Reading an antibody interface with a DUF7660 protein

A glutamate ends the target chain, just after a phenylalanine and a tyrosine, placing negative charge beside two aromatic rings. The target is a DUF7660 domain-containing protein from the Terrabacteria group, and the binder is an antibody Fv.

Target sequence: MLRGRDQVLDALDELLAELRAYAAWENSTLETFLDAFAALLGSIENAYVNSGRPVPDDAWAVVADAVRGARFYE

Starting Fv: VH: EVQLVQSGAEVKKPGASVKVSCKASGYISPHRRMHWVRQAPGQGLEWIGGIIPAYGDTYYRRKFQGRVTMTADTSTSTVYMELSSLRSEDTAVYYCARLPNLIPIGPDGVDYWGQGTLVTVSS VL: DVQVTQSPSSLSASVGDRVTITCRSSQSLEIWLGYNGLSWYLHKPGKAPQLLIYDASNRASGVPDRFSGSGSGTDFTLTISSLQPEDFATYYCLQYSSPEATFGQGTKVEIK

Folding the sequences together gives this model.
Amino acid sequence: MLRGRDQVLDALDELLAELRAYAAWENSTLETFLDAFAALLGSIENAYVNSGRPVPDDAWAVVADAVRGARFYE
Amino acid sequence: EVQLVQSGAEVKKPGASVKVSCKASGYISPHRRMHWVRQAPGQGLEWIGGIIPAYGDTYYRRKFQGRVTMTADTSTSTVYMELSSLRSEDTAVYYCARLPNLIPIGPDGVDYWGQGTLVTVSS
Amino acid sequence: DVQVTQSPSSLSASVGDRVTITCRSSQSLEIWLGYNGLSWYLHKPGKAPQLLIYDASNRASGVPDRFSGSGSGTDFTLTISSLQPEDFATYYCLQYSSPEATFGQGTKVEIK
């Protein structure tokens, strides 16, 4: 069993629920979302530092945060 | 330095349309939303909507749905806002702007505003 | 639609006064990892709005130390610690819950 995988699955379930409820996102197309996800994931350490949070040791947690942030990252 | 340069003042009759342009004189990412904001005489600032130039992705304030169209020409670094069915209450100074990022990674303390375009709607 | 309400609508103050302006949102503006989609602007007639504060508390480039922002979630405050002659203007909070944005109705700061 991949430890911590459920964090990413939970993030995806949350985002799917938002989409089904017609939530407004900055990155509301597949292309804009994937672009934002890649860009955010590549620099996400700075997001933790800027918000006064430790960088997680758990890569699954980092990916889950990046999935959630990709909705709005510009 | 980057400047947002808008088209000149316009005088229009009720029922007409106006199209305001906003051109970047330096590099500005076409992957971030450009916004339009107006201020009518004696009123506060009012957000109209925005467009991501690279994708053509638009989002408009509900009040303006059906009357506003935003477009972009990335080859000239220019965005446009067209407002139709003009009324006297549409008399305002219209600004294009790059607003602060929602998730500011790095030293994001700079935004950009055009000089404003006065649109006067009078009979 | 997210509503934002500023208080007060106007105030009179003297040079050197401490000025406090509040902005309240109808829903939380905390979007992700503690970031808040809330900015403060200064606006004078005939000029484009000037960014003062972004992400609730970060001072924009070139903005004097006397300007500070605080708050999170739904309640936010702009403070001018010692009002200067150039600070008499109208102040706006801006919520940006991307892709939508909303300005507060404004707070006019007038000379007493």

Numbering runs sequentially along each chain. That terminal glutamate is target E74, part of a site made of both loops and helices. Each step mutates the reference, meaning the best design so far, and is compared with it. All structures, and the direction of every change in binding, are computed predictions that no measurement has confirmed.

1. What do heavy-chain L102F and P104S do in CDR-H3? They are predicted to destabilize the complex greatly. In the reference, the leucine rests against target F72 and the proline's backbone hydrogen-bonds to target N50. The variant cannot be placed reliably, so contacts cannot explain the loss.

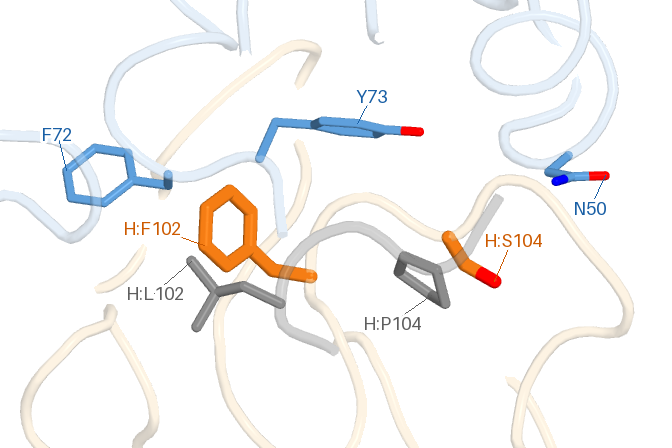
Heavy-chain P104S and L102F near target N50, F72 and Y73, with old side chains gray, new ones orange and target residues blue. Throughout, dashed lines are the polar contacts of just the one model drawn; the text follows the consensus of the predictions, so the two can differ.

2. How do light-chain G34Q and P99E fare? The pair underperforms in silico. The glycine only grazes target R53, while the proline lies against target A24, W25 and E26. A glutamate beside E26 might be repelled, but without a dependable pose this remains a guess.

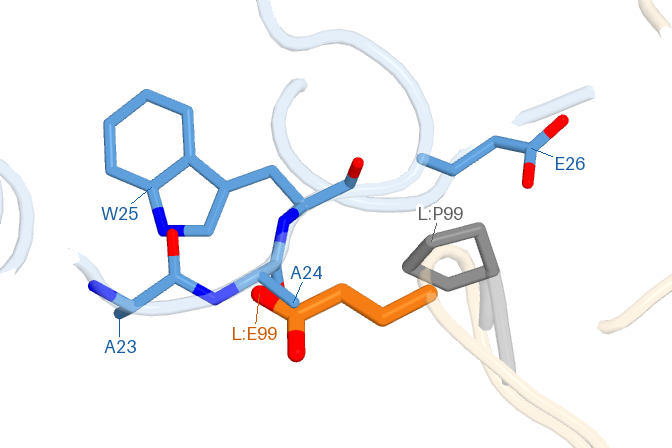
Light-chain P99E, overlaid on the reference pose, by target A23, A24, W25 and E26.

3. Do heavy-chain R33K and light-chain S98G make a difference? Predicted binding is about level, and the reference stays. Lysine preserves the salt bridge to target E26 and adds a backbone hydrogen bond to target E74. Glycine gives up the serine's hydrogen bond to E26. Neighboring contacts also shift, and gains and losses appear to cancel.

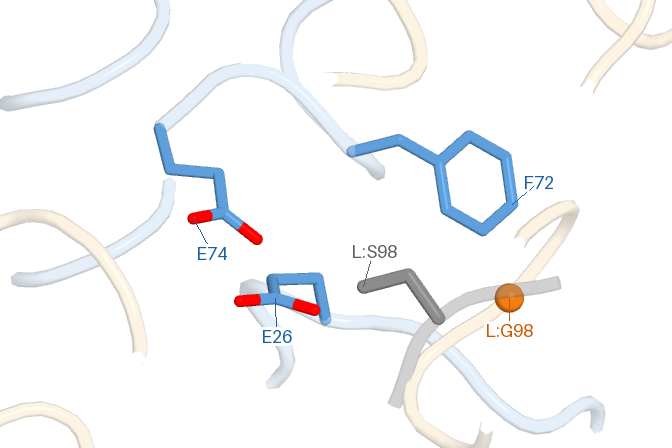
Light-chain S98G with target E26, F72 and E74.

4. What follows from heavy-chain N101P with light-chain S97R? The combination is predicted to stabilize the complex and becomes the reference. Proline settles against target E74, which asparagine hardly reaches, and light-chain Y96 gains a hydrogen bond to target E26. The serine's faint touch on target F72 goes, and arginine finds no lasting partner. The contacts point toward the proline, though neither mutation is tested alone.

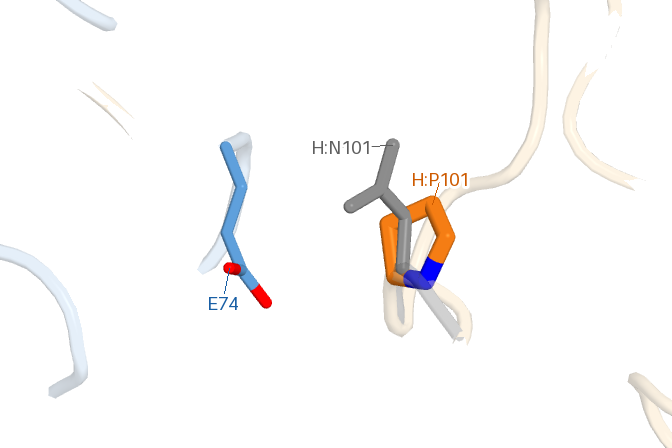
Heavy-chain N101P beside target E74.

5. What happens with heavy-chain I103V and light-chain W32F? This variant underperforms in silico. Tryptophan spans target L40, I44, A47, D65, R68 and G69 and hydrogen-bonds to the D65 backbone. Phenylalanine lacks that donor and reaches only L40, D65 and G69. Valine keeps target Y73 but lets go of G69 and F72. Both smaller side chains probably leave this surface underfilled.

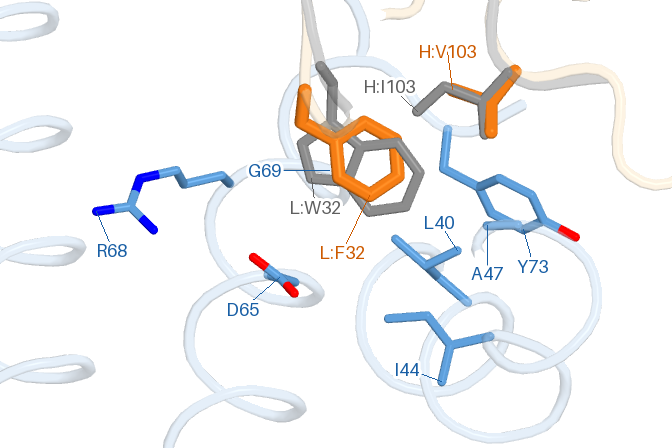
Light-chain W32F and heavy-chain I103V among target L40, I44, D65, G69 and Y73.

6. And if light-chain W32F comes with heavy-chain R33I? A large destabilization is predicted, and no trustworthy pose emerges. Isoleucine cannot form the arginine's salt bridge to target E26. Since step 5 also carries W32F, losing this charge seems costlier than shortening heavy-chain I103.

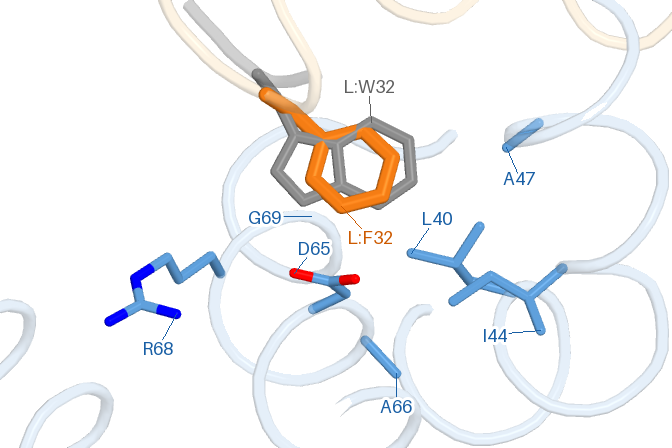
Light-chain W32F with target L40, I44, A47, D65, R68 and G69.

7. Where do light-chain L33I and P99S lead? They are predicted to destabilize the complex. Isoleucine retains target Y48 and the backbone hydrogen bond to target R53, but trades packing against R53 for target A47. Serine offers a backbone hydrogen bond to target E26 in place of the proline's fit along A24, W25 and E26. Lost packing at either position could be responsible.

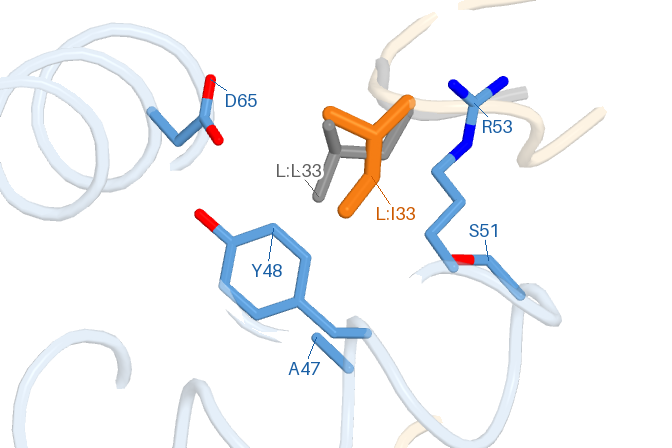
Light-chain L33I near target A47, Y48, S51 and R53.

8. What about heavy-chain I52Y and Y55N in CDR-H2? The variant roughly ties in silico and is not kept. Asparagine only skims target E31 and T32 and loses the hydrogen bond to target D35. The incoming tyrosine, replacing an isoleucine that scarcely meets the target, contacts T32 and bonds to D35. One tyrosine apparently takes over much of the other's job.

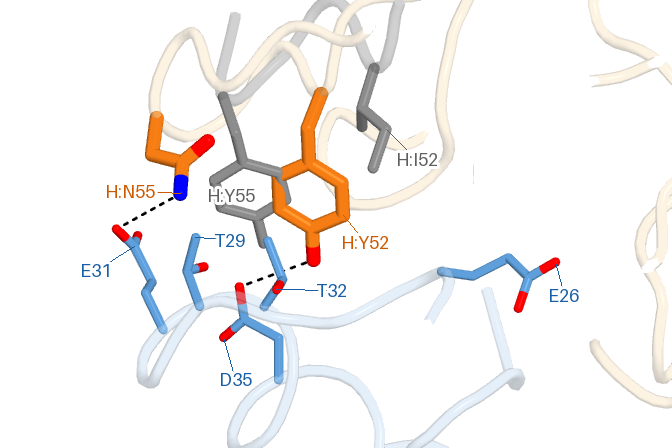
Heavy-chain Y55N and I52Y facing target E26, T29, E31, T32 and D35.

9. How does the complex respond to heavy-chain R32H and R33Y? It is predicted to be destabilized. Histidine still touches target E74 but moves its hydrogen bonding to target E26. Tyrosine replaces the E26 salt bridge with a backbone hydrogen bond, and heavy-chain Y55 loses its bond to target D35. Largely neutral rings seem to serve these acids less well than arginines do.

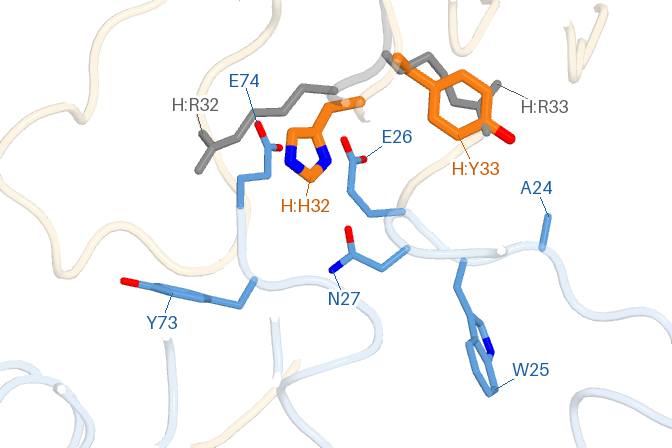
Heavy-chain R32H and R33Y near target E26 and E74, with the reference overlaid on the new pose.

10. What comes of light-chain L33D with P99S? The design underperforms badly in silico, and its pose is uncertain. It differs from step 7 only in having aspartate instead of isoleucine, which isolates the extra loss. An acid probably cannot replace hydrophobic packing against target Y48, and nearby target D65 may repel it.

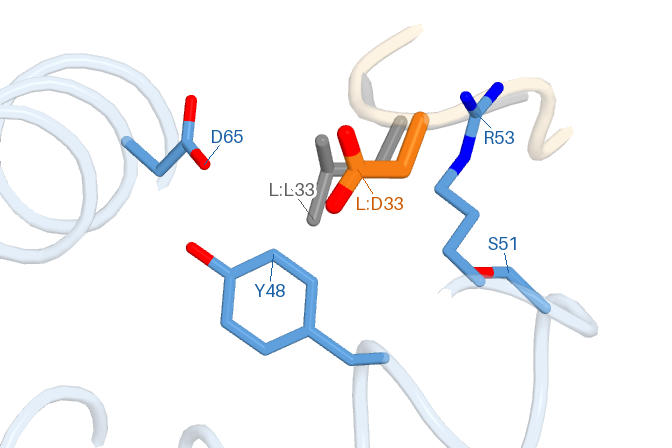
Light-chain L33D, overlaid on the reference pose, by target Y48, S51, R53 and D65.

11. How do heavy-chain H31K and P104Y compare with the reference? They outperform it in silico, and both carry forward. Histidine has no steady partner, whereas lysine forms a salt bridge with target D35. Tyrosine keeps the backbone hydrogen bond to target N50 and also leans against that residue. Either addition may outweigh the bond lost between light-chain Y96 and target E26.

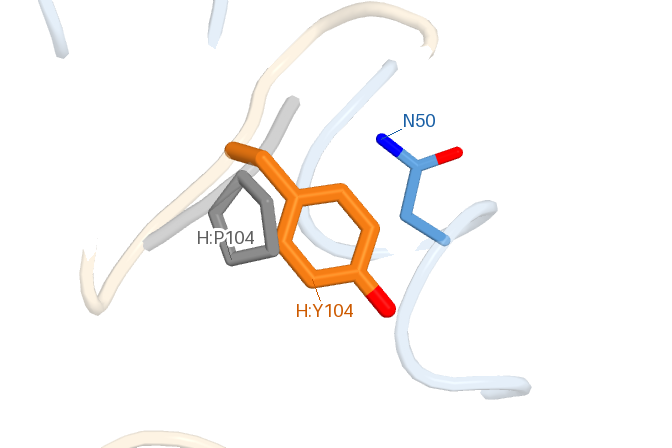
Heavy-chain P104Y beside target N50.

12. What is the effect of heavy-chain Y59E and I105Q? Together they are predicted to destabilize the complex. Glutamate loses the tyrosine's contact with target A24. Glutamine keeps the isoleucine's packing and hydrogen-bonds to target S43 and Y73, but the backbone bond to target N50 disappears. Burying a polar group means stripping away water, a cost the new bonds may not repay.

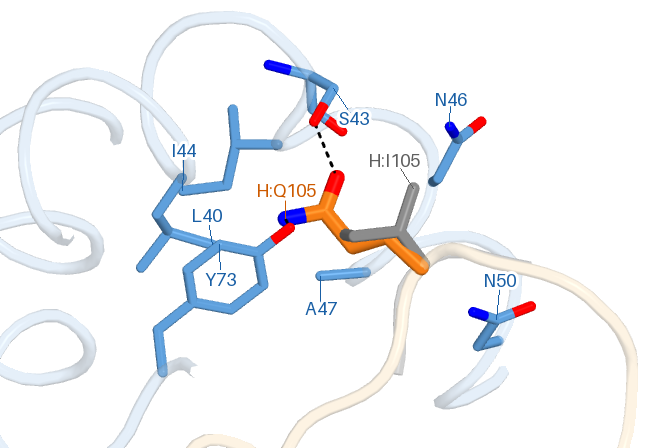
Heavy-chain I105Q among target S43, N46, A47, N50 and Y73.

13. Which way do heavy-chain L102Y and light-chain L33N move the design? It underperforms in silico. Tyrosine merely brushes target F72, where leucine sits closely, and heavy-chain I103 also loses that ring. Asparagine hydrogen-bonds to target R53 but no longer packs against it or target Y48. The loss of nonpolar contact is a likely cause.

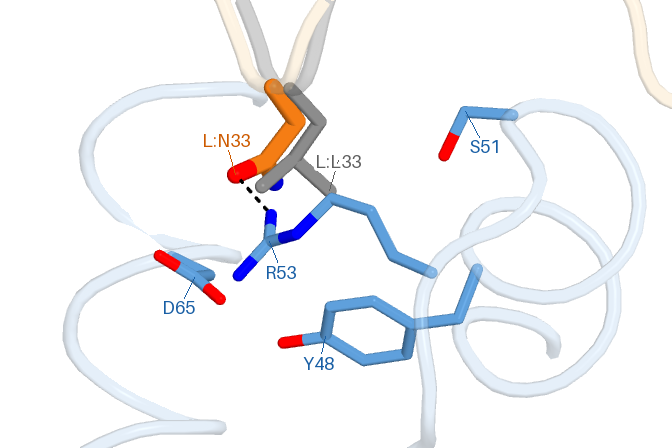
Light-chain L33N with target Y48, S51, R53 and D65.

14. What does light-chain Y96R do alone? It is predicted to stabilize the complex and joins the reference. A hydrogen bond to target E74 becomes a salt bridge, and light-chain S98 gains a hydrogen bond to target E26, although heavy-chain L102 slips off target F72. Here the credit belongs to one mutation, plausibly because positive charge suits the acidic chain end.

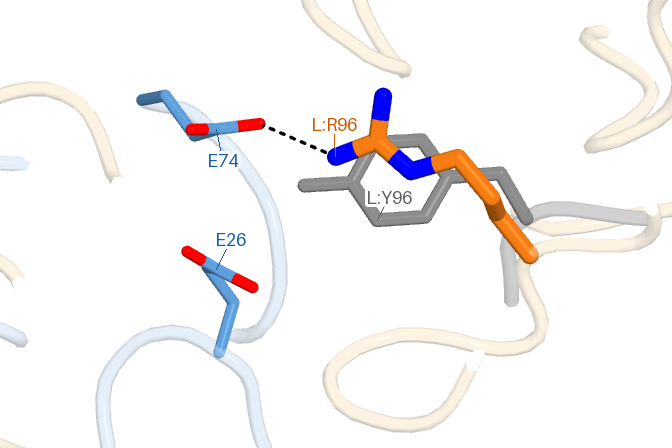
Light-chain Y96R near target E26 and E74.

15. What results from heavy-chain Y55F and Y104P? The pair outperforms the reference in silico and is kept. Phenylalanine stays against target E31 and T32, exchanging the hydrogen bond to target D35 for packing, while heavy-chain K31 also packs against D35. The restored proline gives up packing on target N50 but keeps its backbone bond, and heavy-chain L102 regains target F72. The two contributions cannot be separated.

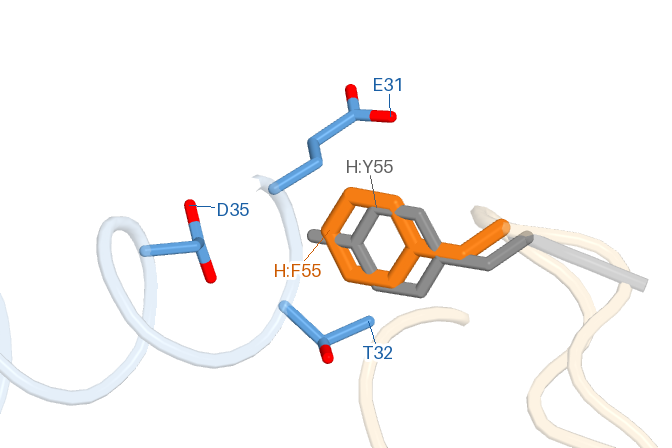
Heavy-chain Y55F with target E31, T32 and D35.

The design from step 15 is the best of the series and far outperforms the start in silico, with a confidently modelled interface. It carries heavy-chain H31K, Y55F and N101P and light-chain Y96R and S97R.

Final Fv: VH: EVQLVQSGAEVKKPGASVKVSCKASGYISPKRRMHWVRQAPGQGLEWIGGIIPAFGDTYYRRKFQGRVTMTADTSTSTVYMELSSLRSEDTAVYYCARLPPLIPIGPDGVDYWGQGTLVTVSS VL: DVQVTQSPSSLSASVGDRVTITCRSSQSLEIWLGYNGLSWYLHKPGKAPQLLIYDASNRASGVPDRFSGSGSGTDFTLTISSLQPEDFATYYCLQRRSPEATFGQGTKVEIK

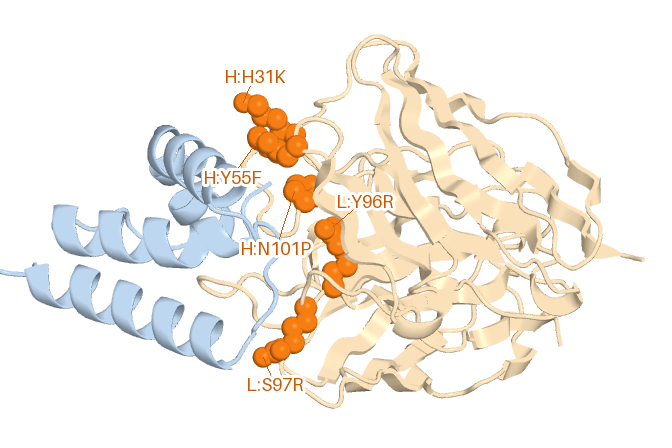
The final complex, with the target pale blue, the binder pale orange and side chains that differ from the start as orange spheres.

The predictions favor positive charge facing this target's acids: heavy-chain K31 at target D35, arginine or perhaps lysine at heavy-chain 33 facing target E26, and light-chain R96 bridging target E26 and E74.

They also favor close nonpolar packing. Light-chain W32 covers the helical surface around target L40 and G69, light-chain L33 meets target Y48, and light-chain P99 meets target A24 and W25. Heavy-chain P101, L102, I103 and I105 line target F72 to E74 and A47, while an aromatic ring such as heavy-chain F55 rests by target T32. Heavy-chain 104 bonds to target N50 through its backbone as either proline or tyrosine.

The predictions disfavor removing the charge at heavy-chain 33, shrinking light-chain W32, enlarging heavy-chain L102, or putting polar side chains at light-chain 33 and 99 or heavy-chain 105. Most of this advice rests on paired mutations, so it is firmest for arginine at light-chain 96 and against aspartate at light-chain 33.